Binding the mitochondrial ribosomal protein S34 of Chloropicon roscoffensis with a nanobody

Target sequence: MAAPLKQGVKLFEIVKKLPGLGIGRTVTRVTWPSDSYWRIVDVKPKVDGNSGKIWGYKVWKGEKQTSDHCKVFGSAKKVWTLLPKDAHPEKL

Starting nanobody, numbered sequentially rather than by an antibody scheme: EVQLVESGGGLVRAGGSLRLSCAASLRPELFPLFYMGWFRQDPGKEREFVAAISGLSGRTSYPDSVKGRFTISKDNARNAVYLQMNNLKPEDTAVYYCAVGRFFTRDESEYPYWGQGTQVTVSS

Backbone model:
Amino acid sequence: MAAPLKQGVKLFEIVKKLPGLGIGRTVTRVTWPSDSYWRIVDVKPKVDGNSGKIWGYKVWKGEKQTSDHCKVFGSAKKVWTLLPKDAHPEKL
Amino acid sequence: EVQLVESGGGLVRAGGSLRLSCAASLRPELFPLFYMGWFRQDPGKEREFVAAISGLSGRTSYPDSVKGRFTISKDNARNAVYLQMNNLKPEDTAVYYCAVGRFFTRDESEYPYWGQGTQVTVSS
Repeated sequence: MAAPLKQGVKLFEIVKKLPGLGIGRTVTRVTWPSDSYWRIVDVKPKVDGNSGKIWGYKVWKGEKQTSDHCKVFGSAKKVWTLLPKDAHPEKL
Repeated sequence: EVQLVESGGGLVRAGGSLRLSCAASLRPELFPLFYMGWFRQDPGKEREFVAAISGLSGRTSYPDSVKGRFTISKDNARNAVYLQMNNLKPEDTAVYYCAVGRFFTRDESEYPYWGQGTQVTVSS
């Protein structure tokens, strides 16, 4: 039996638990195709520590879609998952 | 750090075929995660995109000038990428370069690492 489509969480729930607020890490949505993700480049939490602004760049099926510092839309949706640290390495 | 070595270039008559190889000195666990491209350049001209192949999915991209004649392929077990060139024309004469980067793209500026190139010469 297939897992439910809503296995993800809000994006801030992921980054708030990561060293350096997850800067440099990649995240994806549970419904997205392979090689589709955001790389986190900046995070500015609100005072409550449970929400905030998140910026990065988006890659869609391997193609870079945005500038290097673009606001991540939809961060409050419960659709996000963290990719392994080595899933999309930056250094060769 | 990263070394790319092209081979397989040479002199061929129009209508002939060549197969270029590019060996990459990447860690084997990383090579499947990166994107490979081929570019070519005549002396004094801008570098031209020839082919790209995505990391794990194997998606490919070609400009119209080579589509149907050239095929890029990737052998992750050998850390190698290939360019099969069929029905070669004099205008395919150029130095051919292998490149590796983090994105599936025709944009040469997104490829940080390049080989030294291999000459392909197509005579009439």

All structures and binding outcomes here are predictions, with no measured affinities behind them.

The first trial is Arg102Ile/Tyr113Leu, both in the binder's CDR3. Arg102 forms a salt bridge with the target's Glu90 and a hydrogen bond to its Tyr57, while Tyr113 rests against the target's Leu92. Were the binder to take on these edits, the predicted result would be a large loss of binding. The variant has no reliable placement on the target. Isoleucine can replace neither polar interaction, which is a likely cause, although the smaller residue at 113 may contribute. The starting design remains the current lead.

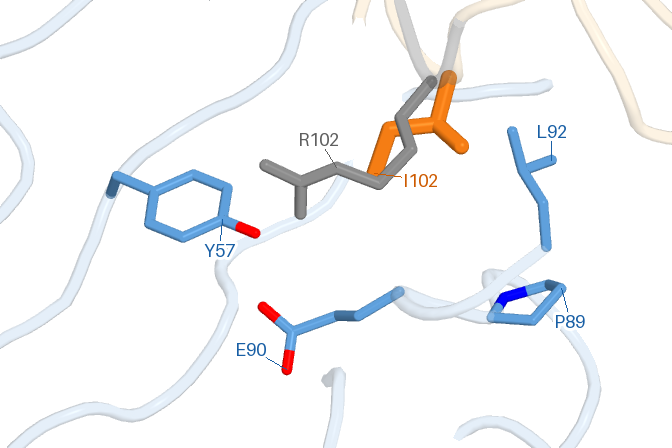
Arg102Ile overlaid on the starting pose near the target's Tyr57, Glu90 and Leu92, with the old side chain gray, the new one orange and target residues blue. The close-ups each come from a single predicted structure, whose polar contacts are dashed; the description keeps to bonds found in a majority of the models.

Leu33Phe/Phe34Ile moves an aromatic ring one place along CDR1. Both original residues touch the target's Pro89, and Phe34 also reaches its Leu92. Introducing the pair is predicted to raise binding greatly. Phe33 lies against the target's Ala87 and His88, Ile34 keeps the Leu92 contact, and the binder's Leu30 now meets the target's Asp86, though Leu26 loses its packing on Leu92. CDR1 seems to fit more broadly along this target loop, but neither edit can be credited alone. Both are carried forward in the current lead.

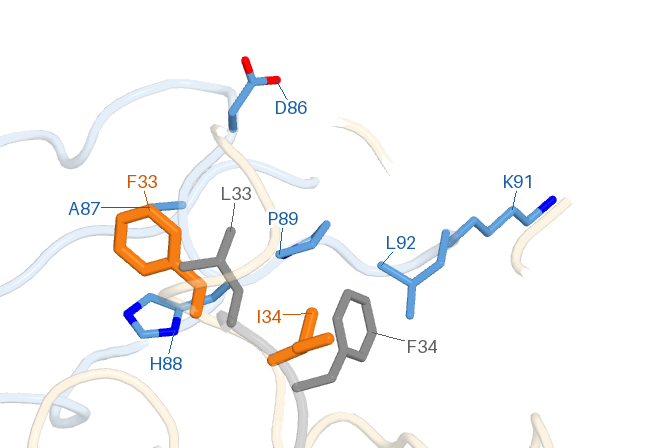
Leu33Phe/Phe34Ile beside the target's Ala87, His88, Pro89 and Leu92.

Next comes Ser54Thr/Phe104Leu. Ser54, in CDR2, only grazes the target's Asp35. Phe104, in CDR3, covers the target's Gly62 and Glu63 and makes a backbone-to-backbone hydrogen bond with Gly62. For this binder, the combination is predicted to help binding. Thr54 packs against Asp35, while Leu104 keeps both Gly62 interactions and releases Glu63. The binder's Arg59 gains a salt bridge to Asp35 and a hydrogen bond to the backbone of the target's Ser34. These polar gains probably outweigh the few contacts lost, and the variant becomes the current lead.

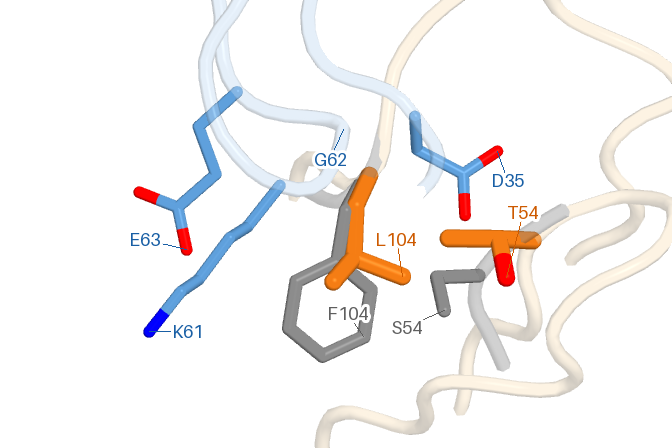
Ser54Thr/Phe104Leu with the target's Asp35, Gly62 and Glu63.

Phe33His alters the CDR1 ring that, in the current lead, lies across the target's Asp86, Ala87 and Pro89. Incorporating it is expected to reduce affinity sharply. The binder shifts, and His33 sits against the target's Pro84 and Ala87. New contacts form, but the binder's Val2 and Ile34 leave the target's Leu92, and Thr54 leaves its Asp35. Histidine is smaller and more polar than phenylalanine, so it probably seats the loop less well, with effects across the interface. Phe33 stays.

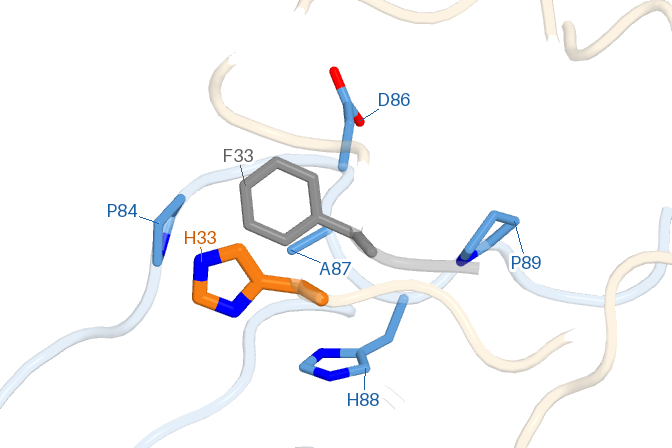
Phe33His among the target's Pro84, Asp86, Ala87 and Pro89.

Tyr35Phe/Arg102Ser involves two polar contacts. The binder's Tyr35, in CDR1, hydrogen-bonds to the target's Asp35 and touches its Gly62, and Arg102 engages the target's Glu90 and Tyr57. The model estimates that these edits greatly diminish binding. No dependable pose emerges. Phenylalanine lacks the tyrosine hydroxyl, and serine has neither the reach nor the charge of arginine, so either change could be responsible. Neither is kept.

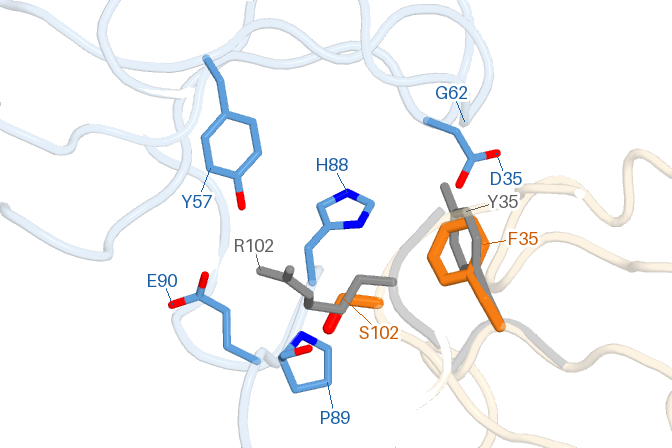
Tyr35Phe/Arg102Ser overlaid on the earlier pose, with the target's Asp35, Tyr57, Gly62 and Glu90.

Ser57Tyr changes a CDR2 serine that hydrogen-bonds to the target's Asp35. Were the binder to adopt it, the predicted result would be a loss of binding. The new ring packs against the target's Ser34 and Asp35, but the hydrogen bond is gone. Tyrosine carries its hydroxyl much farther from the backbone, and the added packing apparently does not repay a well-placed bond to a carboxylate. The current lead keeps Ser57.

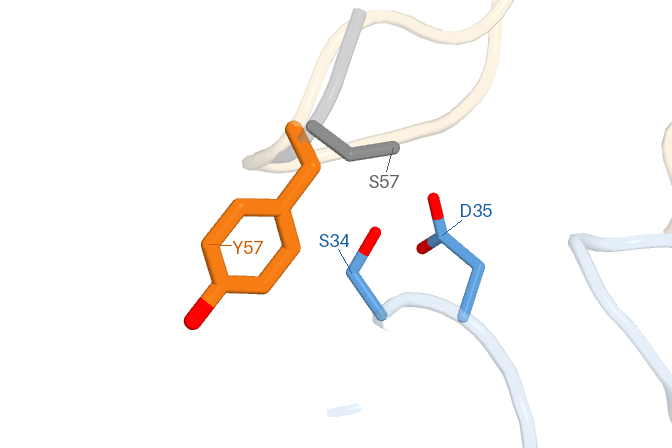
Ser57Tyr next to the target's Ser34 and Asp35.

In Arg27Gln/Tyr113Arg, the first edit falls on a CDR1 residue with no lasting target contact, and the second on the tyrosine that touches the target's Leu92. Introducing both is predicted to leave binding about the same. Gln27 remains uninvolved and Arg113 only brushes Leu92, but the binder's Val100, Arg102 and Pro112 close in on that leucine. Val2 loses contact with it, and Arg102 loses its hydrogen bond to the target's Tyr57. Several side chains can apparently share the work of covering Leu92. The current lead is unchanged.

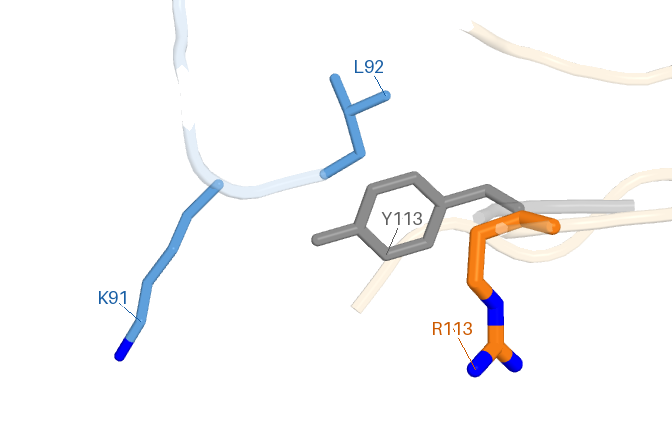
Tyr113Arg beside the target's Lys91 and Leu92.

Leu26Ile/Thr54Tyr edits a CDR1 leucine at the fringe of the target's Leu92 and the CDR2 threonine that rests on its Asp35. For this binder, the pair is predicted to hinder binding severely. Ile26 makes no stable contact. Tyr54 still touches Asp35, but the binder's Tyr35 loses its hydrogen bond to that residue, Arg59 loses its bond to the backbone of the target's Ser34, and Leu30 leaves the target's Asp86. The large ring may crowd the polar cluster, though a part for Ile26 cannot be excluded. Both edits are dropped.

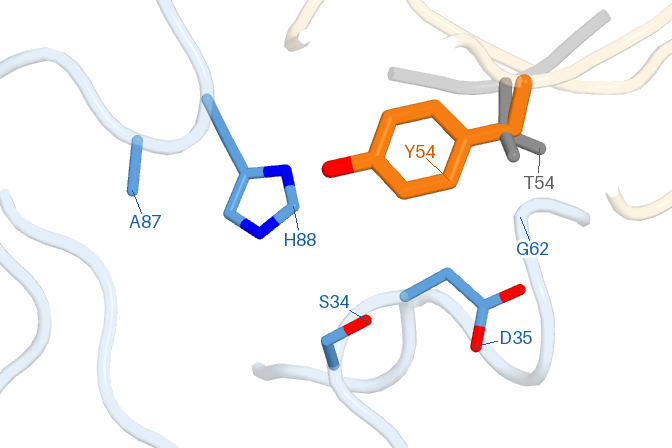
Thr54Tyr near the target's Ser34, Asp35 and Gly62.

Phe33Tyr/Phe103Leu changes two binder rings. Phe33 contacts the target's Asp86, Ala87 and Pro89, and Phe103, in CDR3, spans its Tyr57, Val59 and Lys64. Incorporating these edits is expected to reduce affinity substantially. The pose moves, taking Tyr33 to the target's Leu83, Pro84 and Ala87, while Leu103 no longer reaches the target's Tyr57. The binder's Val2 and Ile34 also lose Leu92. The shift resembles that with His33, suggesting that a polar group on this ring displaces CDR1, although Leu103 may add to the cost. The current lead stands.

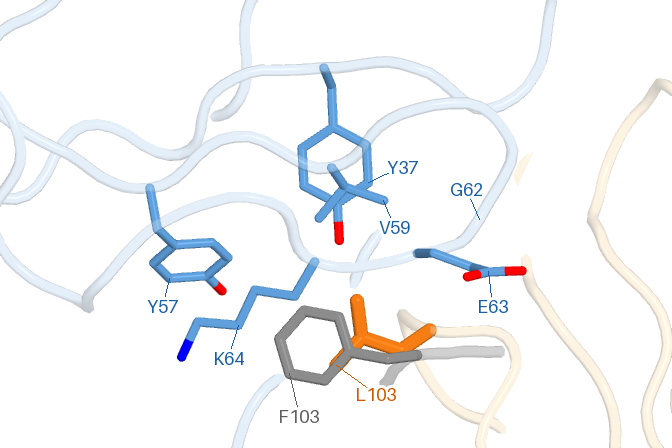
Phe103Leu against the target's Tyr57, Val59 and Lys64.

Ile34Asp/Tyr35Leu alters neighbors in CDR1. Ile34 packs on the target's Leu92, and Tyr35 touches its Gly62 and hydrogen-bonds to its Asp35. By the model's estimate, the edits diminish binding drastically. The binder finds no convincing position. Aspartate brings a charge to a hydrophobic contact and leucine cannot supply the hydrogen bond, so both are plausible causes. Neither is carried forward.

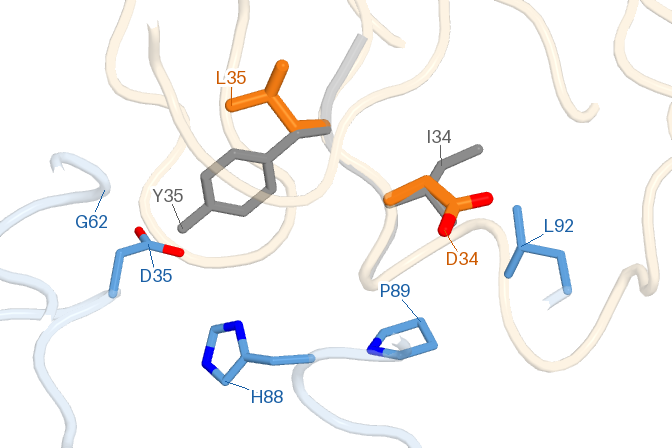
Ile34Asp/Tyr35Leu overlaid on the earlier pose, with the target's Asp35, Gly62 and Leu92.

Arg102Glu/Glu108Leu lies within CDR3. Arg102 pairs with the target's Glu90 and bonds to its Tyr57, whereas Glu108 has no regular partner on the target. Were the binder to take on both edits, a large loss of binding would be expected. The complex cannot be modelled with confidence. Glutamate at 102 would face the like charge of Glu90. Isoleucine, serine and glutamate here all accompany an uncertain pose, which points to the arginine's importance even though each comes with a second edit. The current lead is retained.

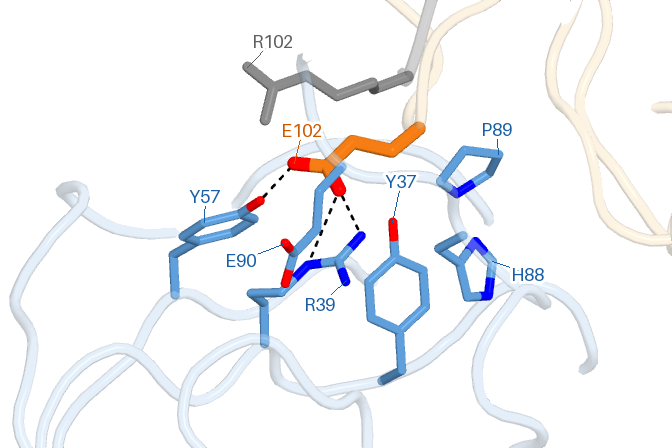
Arg102Glu near the target's Arg39, Tyr57 and Glu90.

Phe103Leu is now tried alone, replacing the ring that covers the target's Tyr57, Val59 and Lys64. Introducing it is predicted to lower binding. Leu103 holds Val59 and Lys64 but loses Tyr57. The adjacent binder residue, Arg102, gives up both its bond to Tyr57 and its salt bridge to the target's Glu90, bonding to the Glu90 backbone instead. The ring therefore seems both to fill this patch and to help position the arginine. The loss is milder than with Phe33Tyr/Phe103Leu, implying that Tyr33 has its own cost there. Phe103 stays.

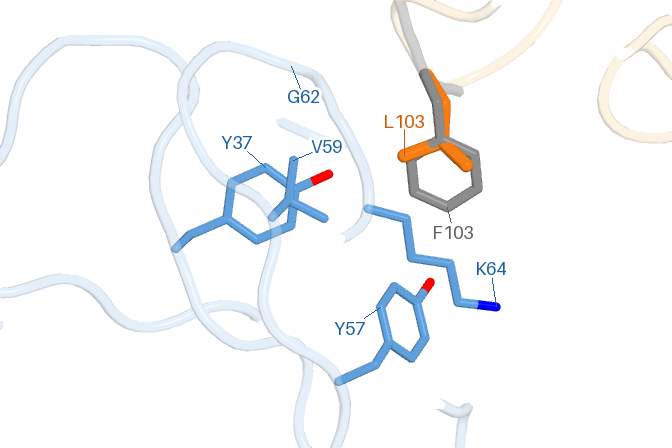
Phe103Leu on its own, with the target's Tyr57, Val59 and Lys64.

Thr54Lys/Val100Trp replaces the threonine against the target's Asp35 and a CDR3 valine that just reaches its Leu92. For this binder, the edits are predicted to hinder binding strongly. Lys54 packs on Asp35 without forming a salt bridge, and Trp100 touches the target's Glu90 and Leu92. The contacts do not explain the loss, though either larger side chain could be hard to accommodate. The variant is set aside.

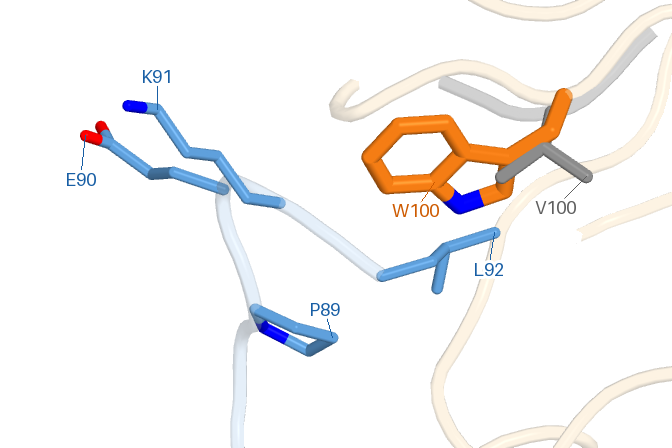
Val100Trp beside the target's Glu90 and Leu92.

Leu104Glu changes the CDR3 residue that lies on the target's Gly62 and bonds to it through the backbone. Incorporating this edit is expected to cut affinity steeply. No trustworthy pose remains. Glutamate could in principle make the same backbone bond, so the side chain is the likely problem: it puts a carboxylate in a nonpolar contact, close to the target's Glu63. Leu104 is kept.

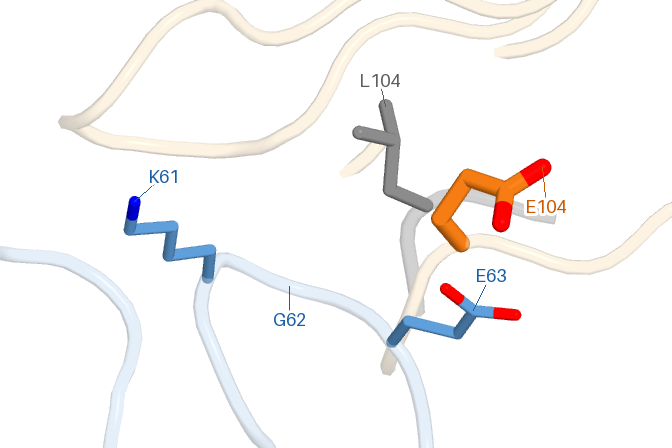
Leu104Glu by the target's Lys61, Gly62 and Glu63.

Leu104Phe/Tyr113Phe restores the starting residue over the target's Gly62 and removes the hydroxyl from the ring touching its Leu92. The model estimates that the pair diminishes binding greatly. Phe113 still meets Leu92, and Phe104 keeps the Gly62 interactions and regains the target's Glu63. However, the binder's Thr54 leaves the target's Asp35, and Arg59 loses its links to Asp35 and Ser34. This undoes the contact gains of Ser54Thr/Phe104Leu with threonine still present, suggesting that leucine at 104 lets CDR2 settle into place, although Phe113 is not tested separately. The current lead holds.

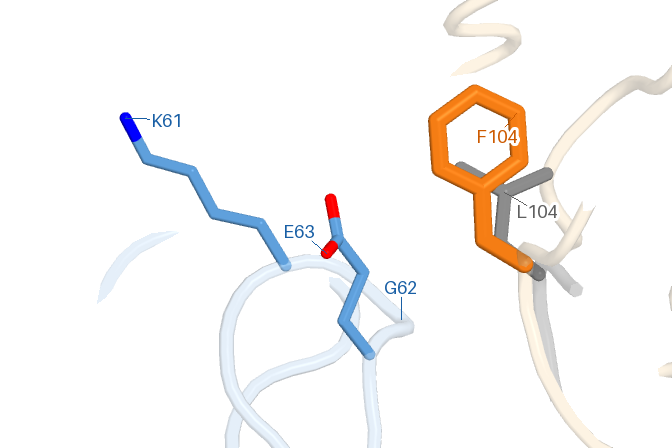
Leu104Phe with the target's Lys61, Gly62 and Glu63.

Phe33Tyr/Leu104Pro edits the ring on the target's Asp86, Ala87 and Pro89 together with the leucine bonded to its Gly62. Were the binder to acquire both, the predicted result would be a major loss of binding. Its placement becomes uncertain. Proline has no backbone NH and restricts loop shape, so it may disrupt the pairing with Gly62, while Tyr33 is already suspect. Neither edit is adopted.

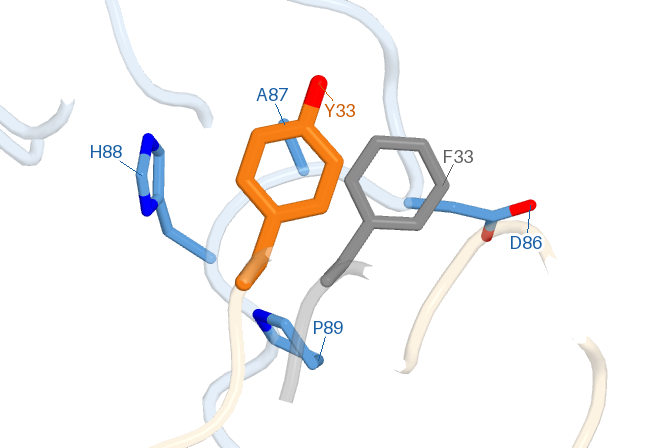
Phe33Tyr beside the target's Asp86, Ala87, His88 and Pro89.

Pro112Arg changes a CDR3 proline that makes no consistent contact with the target. Introducing it is predicted to raise binding. Arg112 touches the target's Glu90 only lightly and forms no salt bridge, so direct contact explains little. A positive charge near this acidic loop may help, as may freeing the backbone from proline. The edit joins the current lead.

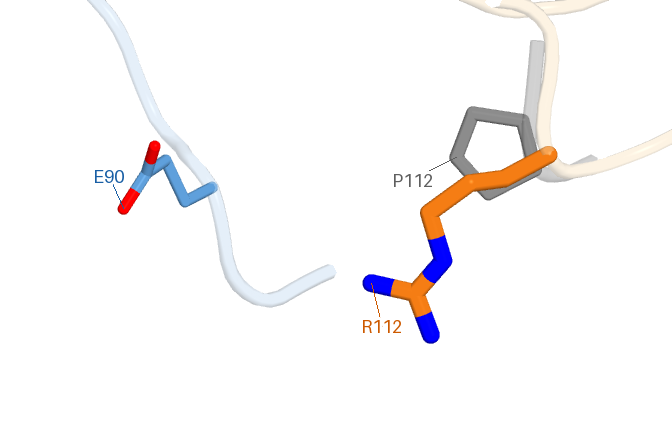
Pro112Arg near the target's Glu90.

The best design overall carries Leu33Phe/Phe34Ile/Ser54Thr/Phe104Leu/Pro112Arg. It has a confidently modelled interface and is predicted to bind far better than the starting nanobody.

Its sequence is: EVQLVESGGGLVRAGGSLRLSCAASLRPELFPFIYMGWFRQDPGKEREFVAAITGLSGRTSYPDSVKGRFTISKDNARNAVYLQMNNLKPEDTAVYYCAVGRFLTRDESEYRYWGQGTQVTVSS

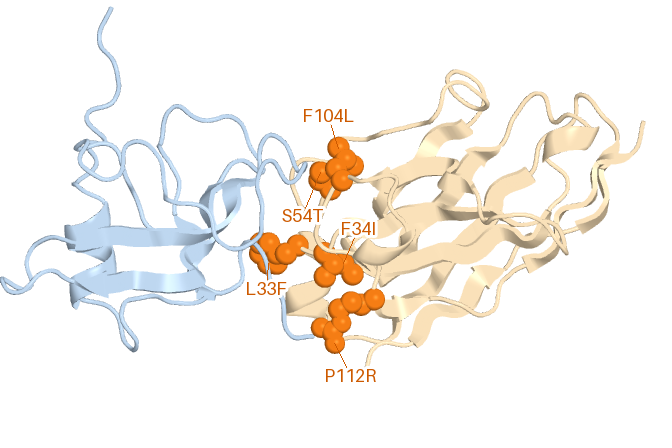
The final complex, with the target pale blue, the binder pale orange and the side chains that differ from the start as orange spheres.

The predictions favor a binder that holds three parts of this target together. Along the loop from Asp86 to Leu92, they favor nonpolar CDR1 side chains: Leu30, Phe33 and Ile34. The binder's Arg102 pairs with the target's Glu90, and Arg112 is preferred to proline nearby. The cover that Val2 and Tyr113 give the target's Leu92 appears more adaptable.

Around the target's Asp35, they favor well-placed polar groups: hydroxyls from the binder's Tyr35 and Ser57, a salt bridge from Arg59, and a compact Thr54. At the target's Tyr57, Val59 and Lys64 they favor the ring of Phe103, followed by a moderately sized, nonpolar Leu104 whose backbone bonds to the target's Gly62.

On the binder, the predictions argue most directly against histidine at 33, tyrosine at 57, leucine at 103 and glutamate at 104. Paired edits also caution against replacing Arg102 or Tyr35, and against tyrosine at 33, a charge at 34, bulk at 54 or 100, and proline or phenylalanine at 104. Extra packing is generally not favored when it costs a hydrogen bond or salt bridge to the target's Asp35.